# Binding a nanobody to immunity protein 50

A surface built largely from β-strands poses a problem of fit: a binder must cover low-lying nonpolar side chains while finding partners for the polar groups between them. The site on immunity protein 50 of a polymorphic toxin system was of this kind, mixing valines and isoleucines with serines, threonines and a few charges.

Target sequence: MSTADAYVPNELLSRLVGDRMYSVEFVVTDYVQFRFDGPPTGDGPVTLNCYVWPKVIYDGTIWQEVDLGYADALRKMTPGTVVSTSEQAGSGIRITLDTGVIILHPKTEEVDVEIADLTGFPDHEWMVWRPGEDIFEDLA

Starting nanobody (VHH): QVQLQESGGGLVQAGGSLRLSCVASGRTVSTDVLVWFRQAPGKERKFVAAIEVEQTYYAESVKGRFTISRDNAKNTVHLQMNSLKPEDTAVYYCHSIDLESYPNYWGKGTQVTVSS

Structure prediction before any mutation:
């Protein structure tokens, strides 16, 4: 899949559907990483690095990074099967699991250089989300 | 009380077709993510297909053979299964995720058996 002349929201991200999110890694003050494996992506890992903290929704409760219980919510969502994804201007990135939801929709002041990247597909396709570009053009 | 009821399972010969239905009661699921999972004996539950509004997703093993659809007037999701293989033998489960308040619901499952 190429990003040469045309960007199609959710085209690459939706390839995660059917994968298992099996790993959450906190690098405090830097990023959180999610790892995925499964039939659509092979043995993995396909890796999503978030350089801005996502909002997490688990069992009807919205958890933000500053909330005590945020890491527990992510742990309880893991492993989870990706059942849908969304990538939309004004709404950001959503990964819906059978166990919960991950939403990456930062405010302008939360972003410096990069919002997130997605890498590790067997065909070497990848994506980087930046403020002021693509579905995040409103953050410029 | 929210309930999901699957139907349409049964015994079918390889190459045949089967149509599963899942009827929701107790709430309207027209804006939910509706999902089919399946579980073969001794194996983990596996993703089969999902639909969010009109956007559809399929496991690679069923792509081109299975079609998920929703009938909002009947509060129902369907799975049309064509070109069935013995490997499709499993209990099929309906799953609903409410994107407004994020509870989720599971059906009790329906058996699909594909014989050689």

Residues are numbered sequentially along each chain, without an antibody numbering scheme. Nothing was measured in a laboratory: every structure was computed, and every effect was judged from the predicted interface. Each round mutated the template, meaning the best design so far, and was compared with it. All mutations were in the binder.

## CDR2 and CDR3 on the strands and loops

In round 1, p.Ala50Leu was expected to reduce affinity. Ala50, in CDR2, had only grazed target Val83, and the leucine variant could not be placed reliably on the target. There may have been too little room for a larger side chain.

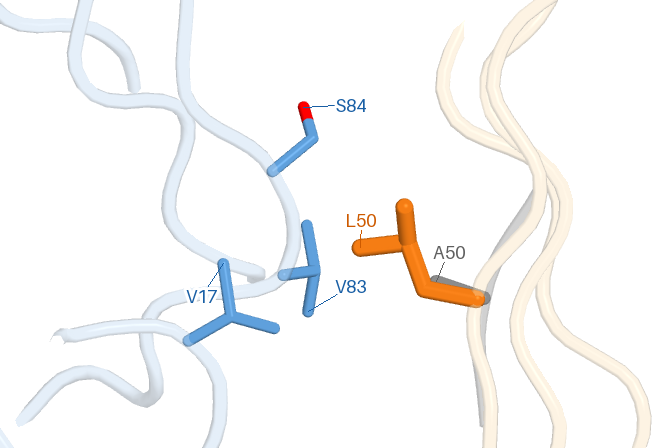
The p.Ala50Leu variant is laid onto the template's pose near target Val17, Val83 and Ser84, with the old side chain gray, the new one orange and target residues blue. Only one of the repeated predictions is pictured each time, with dashes for its possible hydrogen bonds; a bond that most other predictions lack is treated as absent in the text.

Round 2, p.Glu52Gln/p.Tyr102Asn, also lowered predicted affinity. Glu52 in CDR2 had hydrogen-bonded to target Ser84 and formed a salt bridge with Arg94, while Tyr102 in CDR3 had rested against target Ile57 and Val101. The variant lacked both the charge and the ring and had no dependable pose, so the two effects could not be separated.

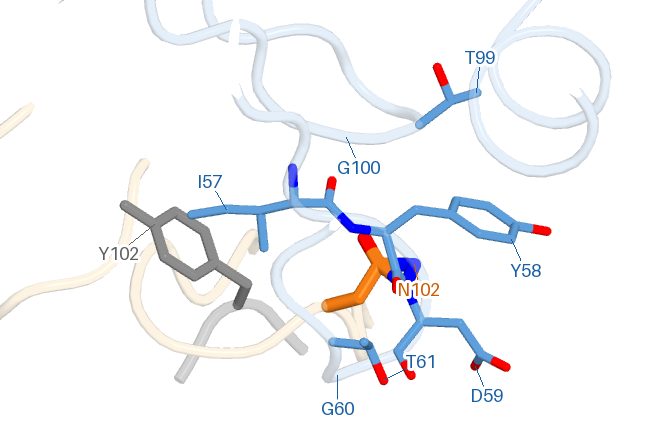
The p.Tyr102Asn mutation is shown near target Ile57, Gly60, Thr99 and Gly100.

With p.Asn104Phe in round 3, affinity was expected to rise. Asn104 in CDR3 had scarcely reached target Asp98, whereas phenylalanine lay against Asp98, Thr99 and Gly100. A flat ring probably suited this loop because glycine leaves the backbone accessible. This variant became the template.

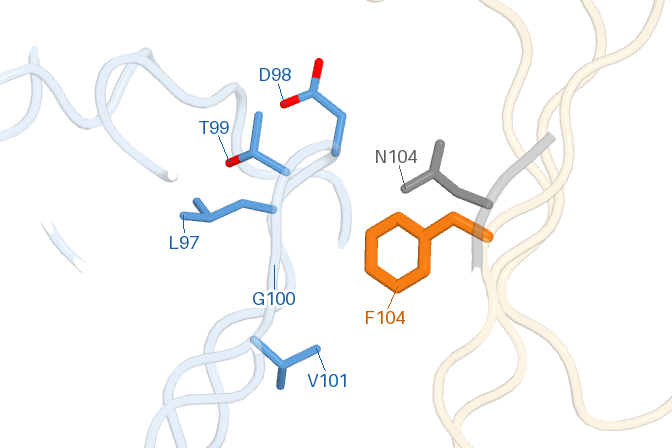
The p.Asn104Phe mutation is shown beside target Asp98, Thr99 and Gly100.

Round 4 introduced p.Gln55Lys/p.Thr56Ile, which was expected to enhance affinity. Neither original CDR2 residue had made a steady contact. Lys55 now hydrogen-bonded to the backbone of target Thr85, despite approaching the like charge of Arg94, while Ile56 still had no lasting partner. The new bond may have helped, but neither mutation was tested alone. Both were carried forward.

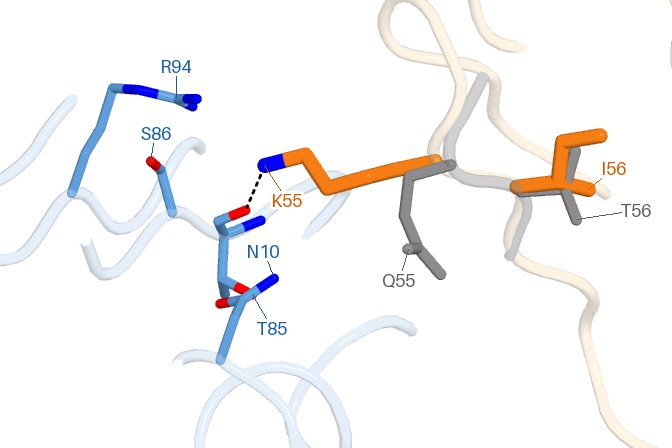
The p.Gln55Lys/p.Thr56Ile pair is shown with target Asn10, Thr85, Ser86 and Arg94.

In round 5, p.Tyr102Ser caused a large fall in expected affinity. Serine still touched target Ile57 but no longer reached Val101, suggesting that the tyrosine mattered because it spanned both nonpolar side chains.

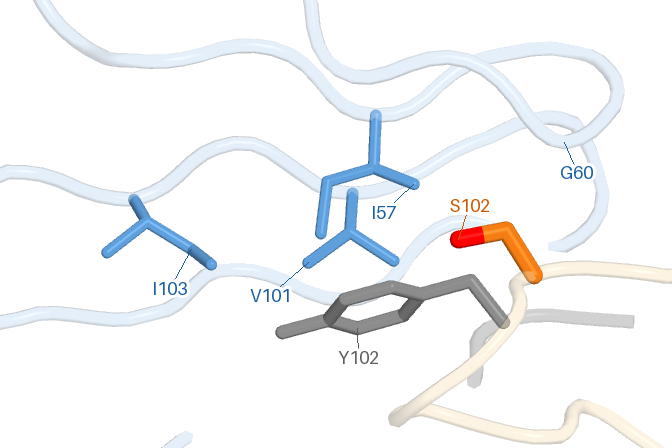
The p.Tyr102Ser mutation is shown with target Ile57, Val101 and Ile103.

The round 6 pair, p.Lys55Gly/p.Phe104Gln, was expected to reduce affinity greatly. It removed both the lysine that bonded to target Thr85 and the ring that, in this template, covered target Asp98 through Val101. No trustworthy pose emerged, and either loss could have been responsible.

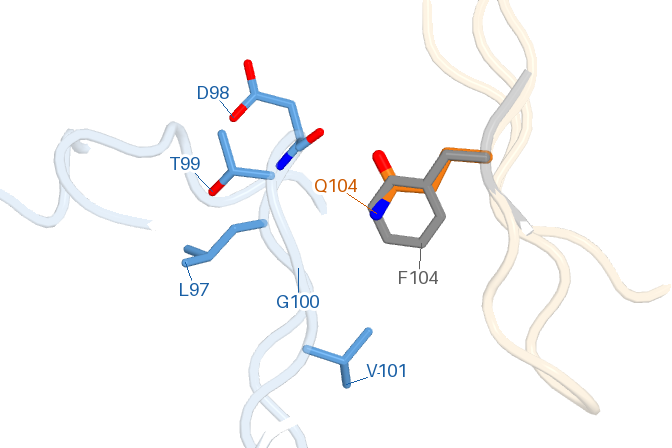
The p.Phe104Gln mutation, with the variant laid onto the template's pose, is shown near target Asp98 through Val101.

## The strand around target Val83 and Ser84

Round 7 tested p.Val35Ile in CDR1, and predicted affinity dropped sharply. Both side chains lay against target Val83, so the contacts did not explain the result. One possibility is that the extra methylene crowded an already snug fit.

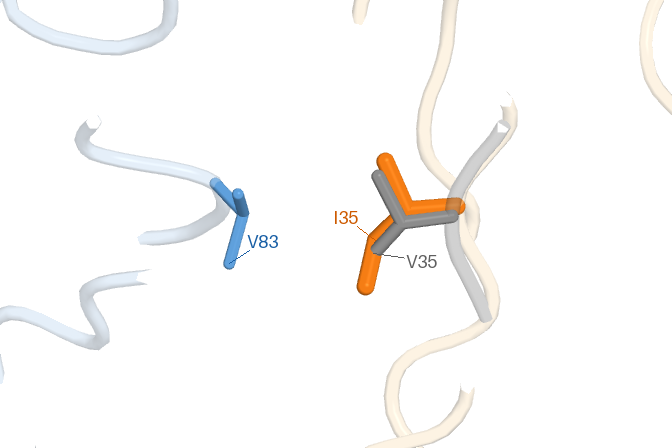
The p.Val35Ile mutation is shown against target Val83.

A large reduction in affinity was expected from p.Glu52Asp/p.Tyr102Leu in round 8. Asp52 kept the hydrogen bond to target Ser84 but lost the salt bridge to Arg94, presumably because it was one carbon shorter. Leu102 retained target Ile57 and lost Val101. Each change cost an interaction, and their shares remained unknown.

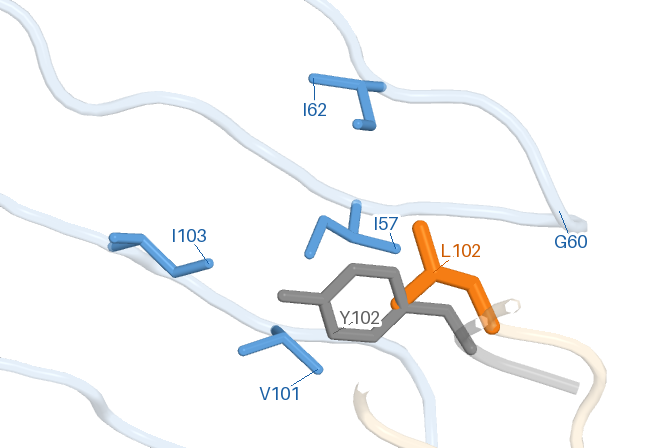
The p.Tyr102Leu mutation is shown near target Ile57, Val101 and Ile103.

In round 9, p.Glu52Val alone was expected to reduce affinity severely. Valine could offer neither a hydrogen bond to target Ser84 nor a charge for Arg94, and the complex could not be modelled with confidence. Together with the glutamine and aspartate variants, this suggested that position 52 needed both charge and reach.

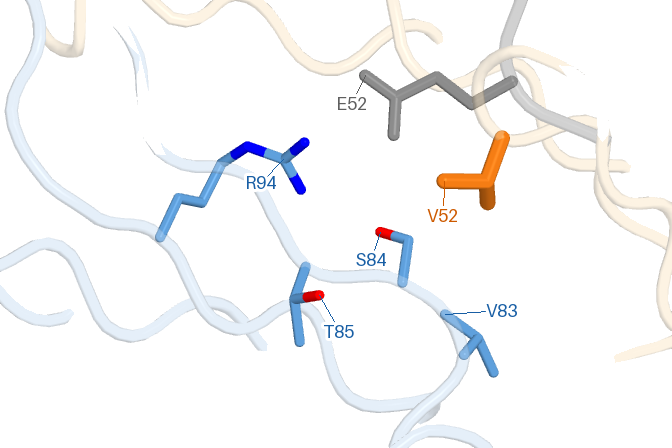
The p.Glu52Val mutation is shown near target Ser84, Thr85 and Arg94.

## The region around target Thr96 and the neighbouring CDR2 contacts

Round 10, p.Ile97Leu in CDR3, lowered expected affinity. Leucine still met target Thr96, but the binder's Phe104 lost contact with target Asp98 and Gly100. Moving the side chain's branch point may have shifted CDR3, showing how an isomeric swap can act beyond its own position.

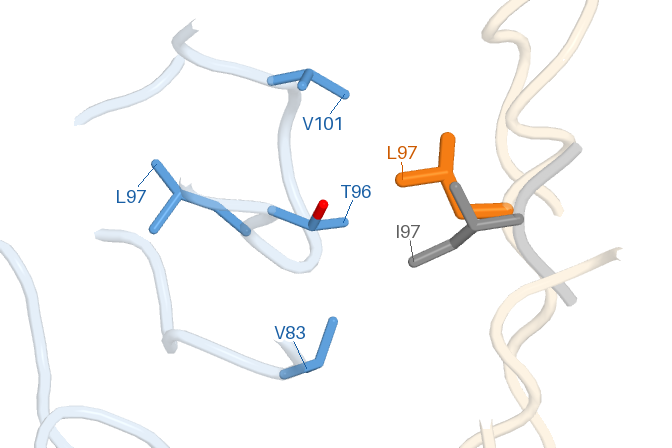
The p.Ile97Leu mutation is shown with target Val83, Thr96 and Val101.

In round 11, p.Phe104Glu was expected to reduce affinity. Where the ring had covered target Asp98 through Val101, glutamate only brushed Asp98 and Thr99. Lost packing was the likely cause, perhaps compounded by placing a negative charge near an aspartate.

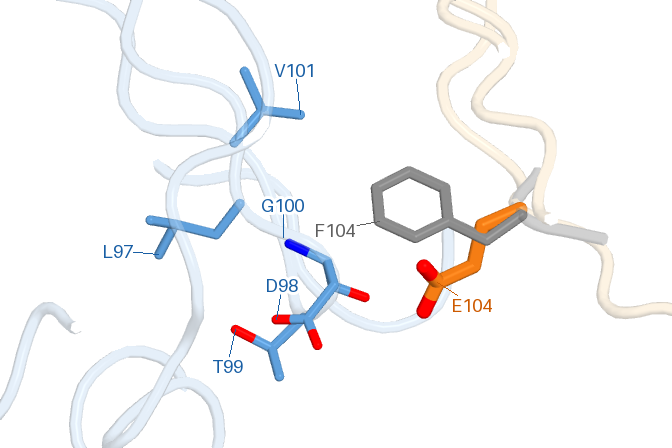
The p.Phe104Glu mutation is shown beside target Asp98 through Val101.

Predicted affinity fell steeply with p.Lys55Asn/p.Tyr102Lys in round 12. The template's Lys55 had bonded to target Thr85, and its Tyr102 had bridged target Ile57 and Val101, but the variant had no reliable pose. Since serine at 102 had been very costly by itself, this result could not establish the value of Lys55.

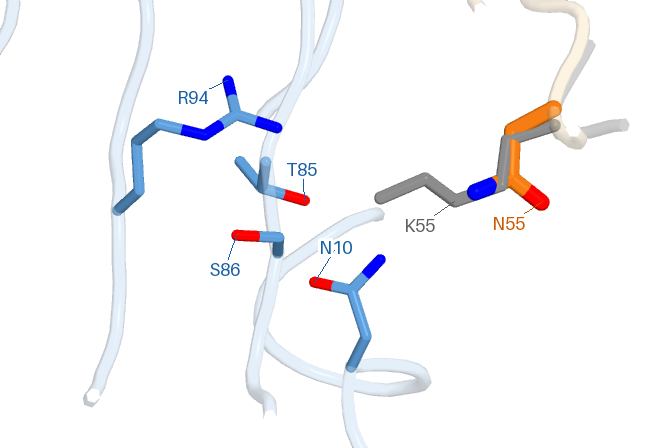
The p.Lys55Asn mutation is shown near target Thr85, Ser86 and Arg94.

Round 13 brought p.Tyr57Ala in CDR2 and a large expected loss of affinity. The binder's Tyr57 had lain against target Val17 and Ser84 and hydrogen-bonded to the Thr85 backbone. Alanine kept only a faint contact with Val17, so the tyrosine apparently served as both a packing surface and a polar anchor.

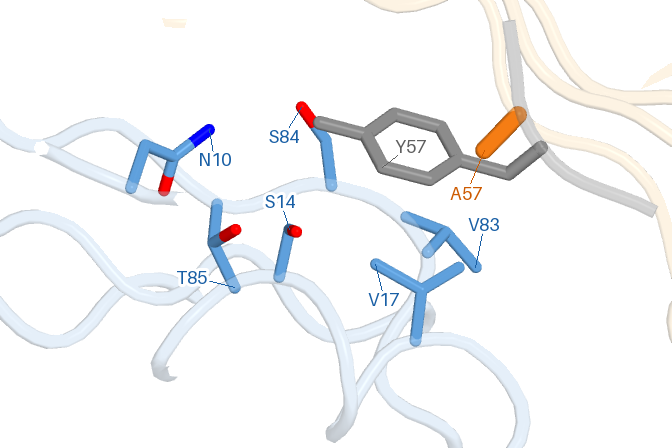
The p.Tyr57Ala mutation is shown with target Val17, Ser84 and Thr85.

In round 14, p.Tyr57His/p.Tyr102Leu was likewise expected to reduce affinity greatly. His57 reached target Val17 but made neither the Ser84 contact nor the Thr85 bond, and Leu102 again touched target Ile57 without Val101. The smaller ring did not reproduce tyrosine's contacts, although its own cost was not isolated.

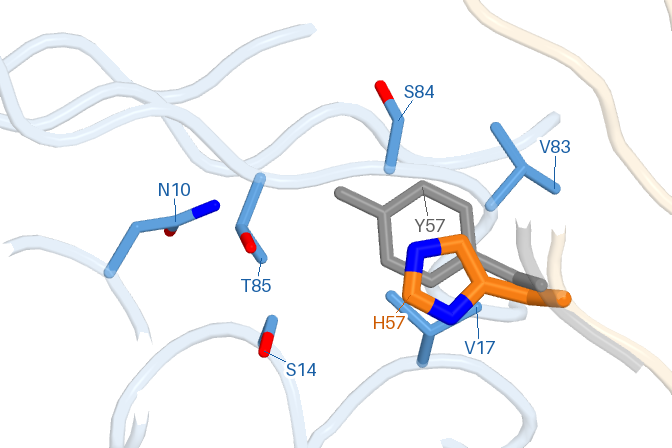
The p.Tyr57His mutation is shown with target Val17, Ser84 and Thr85.

## CDR3 beside the target's nonpolar patch

In round 15, p.Pro103Arg was expected to enhance affinity greatly. Neither proline nor arginine made a steady contact with the target, but the adjacent Tyr102 gained one with target Ile103. Replacing the rigid proline may have let CDR3 settle more closely, though the contacts gave no specific role to arginine. This variant became the template.

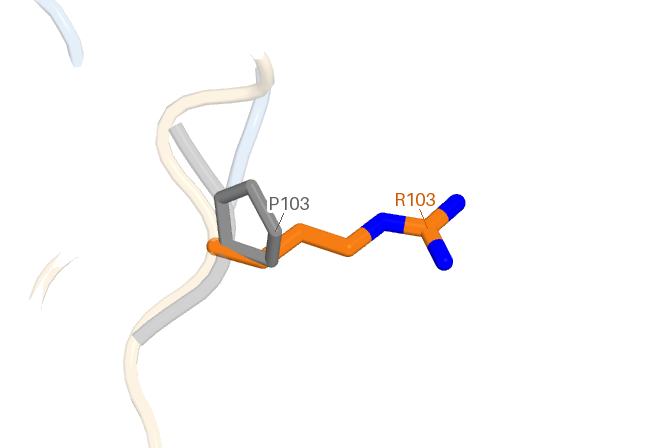
The p.Pro103Arg mutation is shown with no target residue close enough to be drawn.

Round 16, p.Tyr102Val, sharply lowered expected affinity. Tyrosine had covered target Ile57, Val101 and Ile103, whereas valine touched only Ile57, and the binder's Phe104 also lost target Val101. As with leucine, nonpolar character alone seemed unable to replace the long, broad ring.

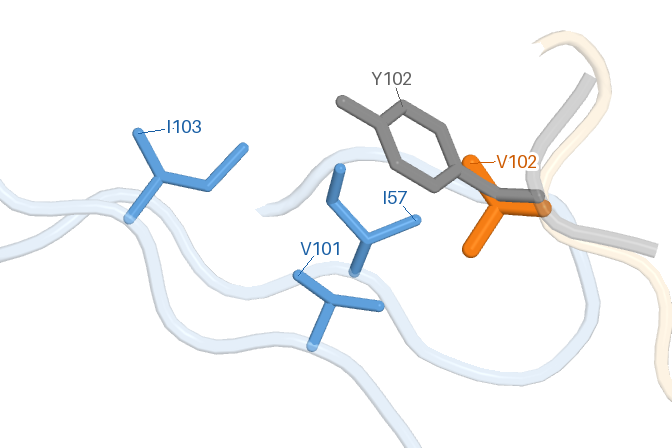
The p.Tyr102Val mutation is shown with target Ile57, Val101 and Ile103.

## The interface as a whole

The best design came from round 15 and carried p.Gln55Lys/p.Thr56Ile/p.Pro103Arg/p.Asn104Phe. Its interface was modelled with confidence, and its predicted affinity was far above that of the starting nanobody.

Final sequence: QVQLQESGGGLVQAGGSLRLSCVASGRTVSTDVLVWFRQAPGKERKFVAAIEVEKIYYAESVKGRFTISRDNAKNTVHLQMNSLKPEDTAVYYCHSIDLESYRFYWGKGTQVTVSS

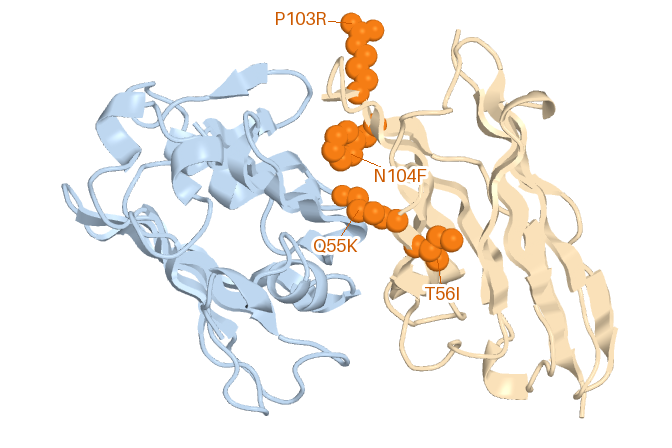
The whole final complex is shown with the target pale blue, the binder pale orange and side chains that differ from the start as orange spheres.

The predictions favored three aromatic anchors on the binder: Tyr57 against target Val17, Ser84 and Thr85; Tyr102 across target Ile57, Val101 and Ile103; and Phe104 along target Asp98 through Val101. They also favored Glu52, whose carboxylate reached both target Ser84 and Arg94. Lys55 with Ile56 was supported only as a pair, and arginine was preferred to proline at 103, probably for an indirect reason.

Around target Val83, the predictions favored keeping the binder's Val35 and Ala50 small, alongside the framework residues Phe37 and Phe47, which were never varied. Ile97 was preferred to leucine against target Thr96. The changes to avoid, on this computed evidence, were added bulk near target Val83, loss of charge or reach at binder position 52, and replacement of the aromatic anchors with smaller or charged side chains.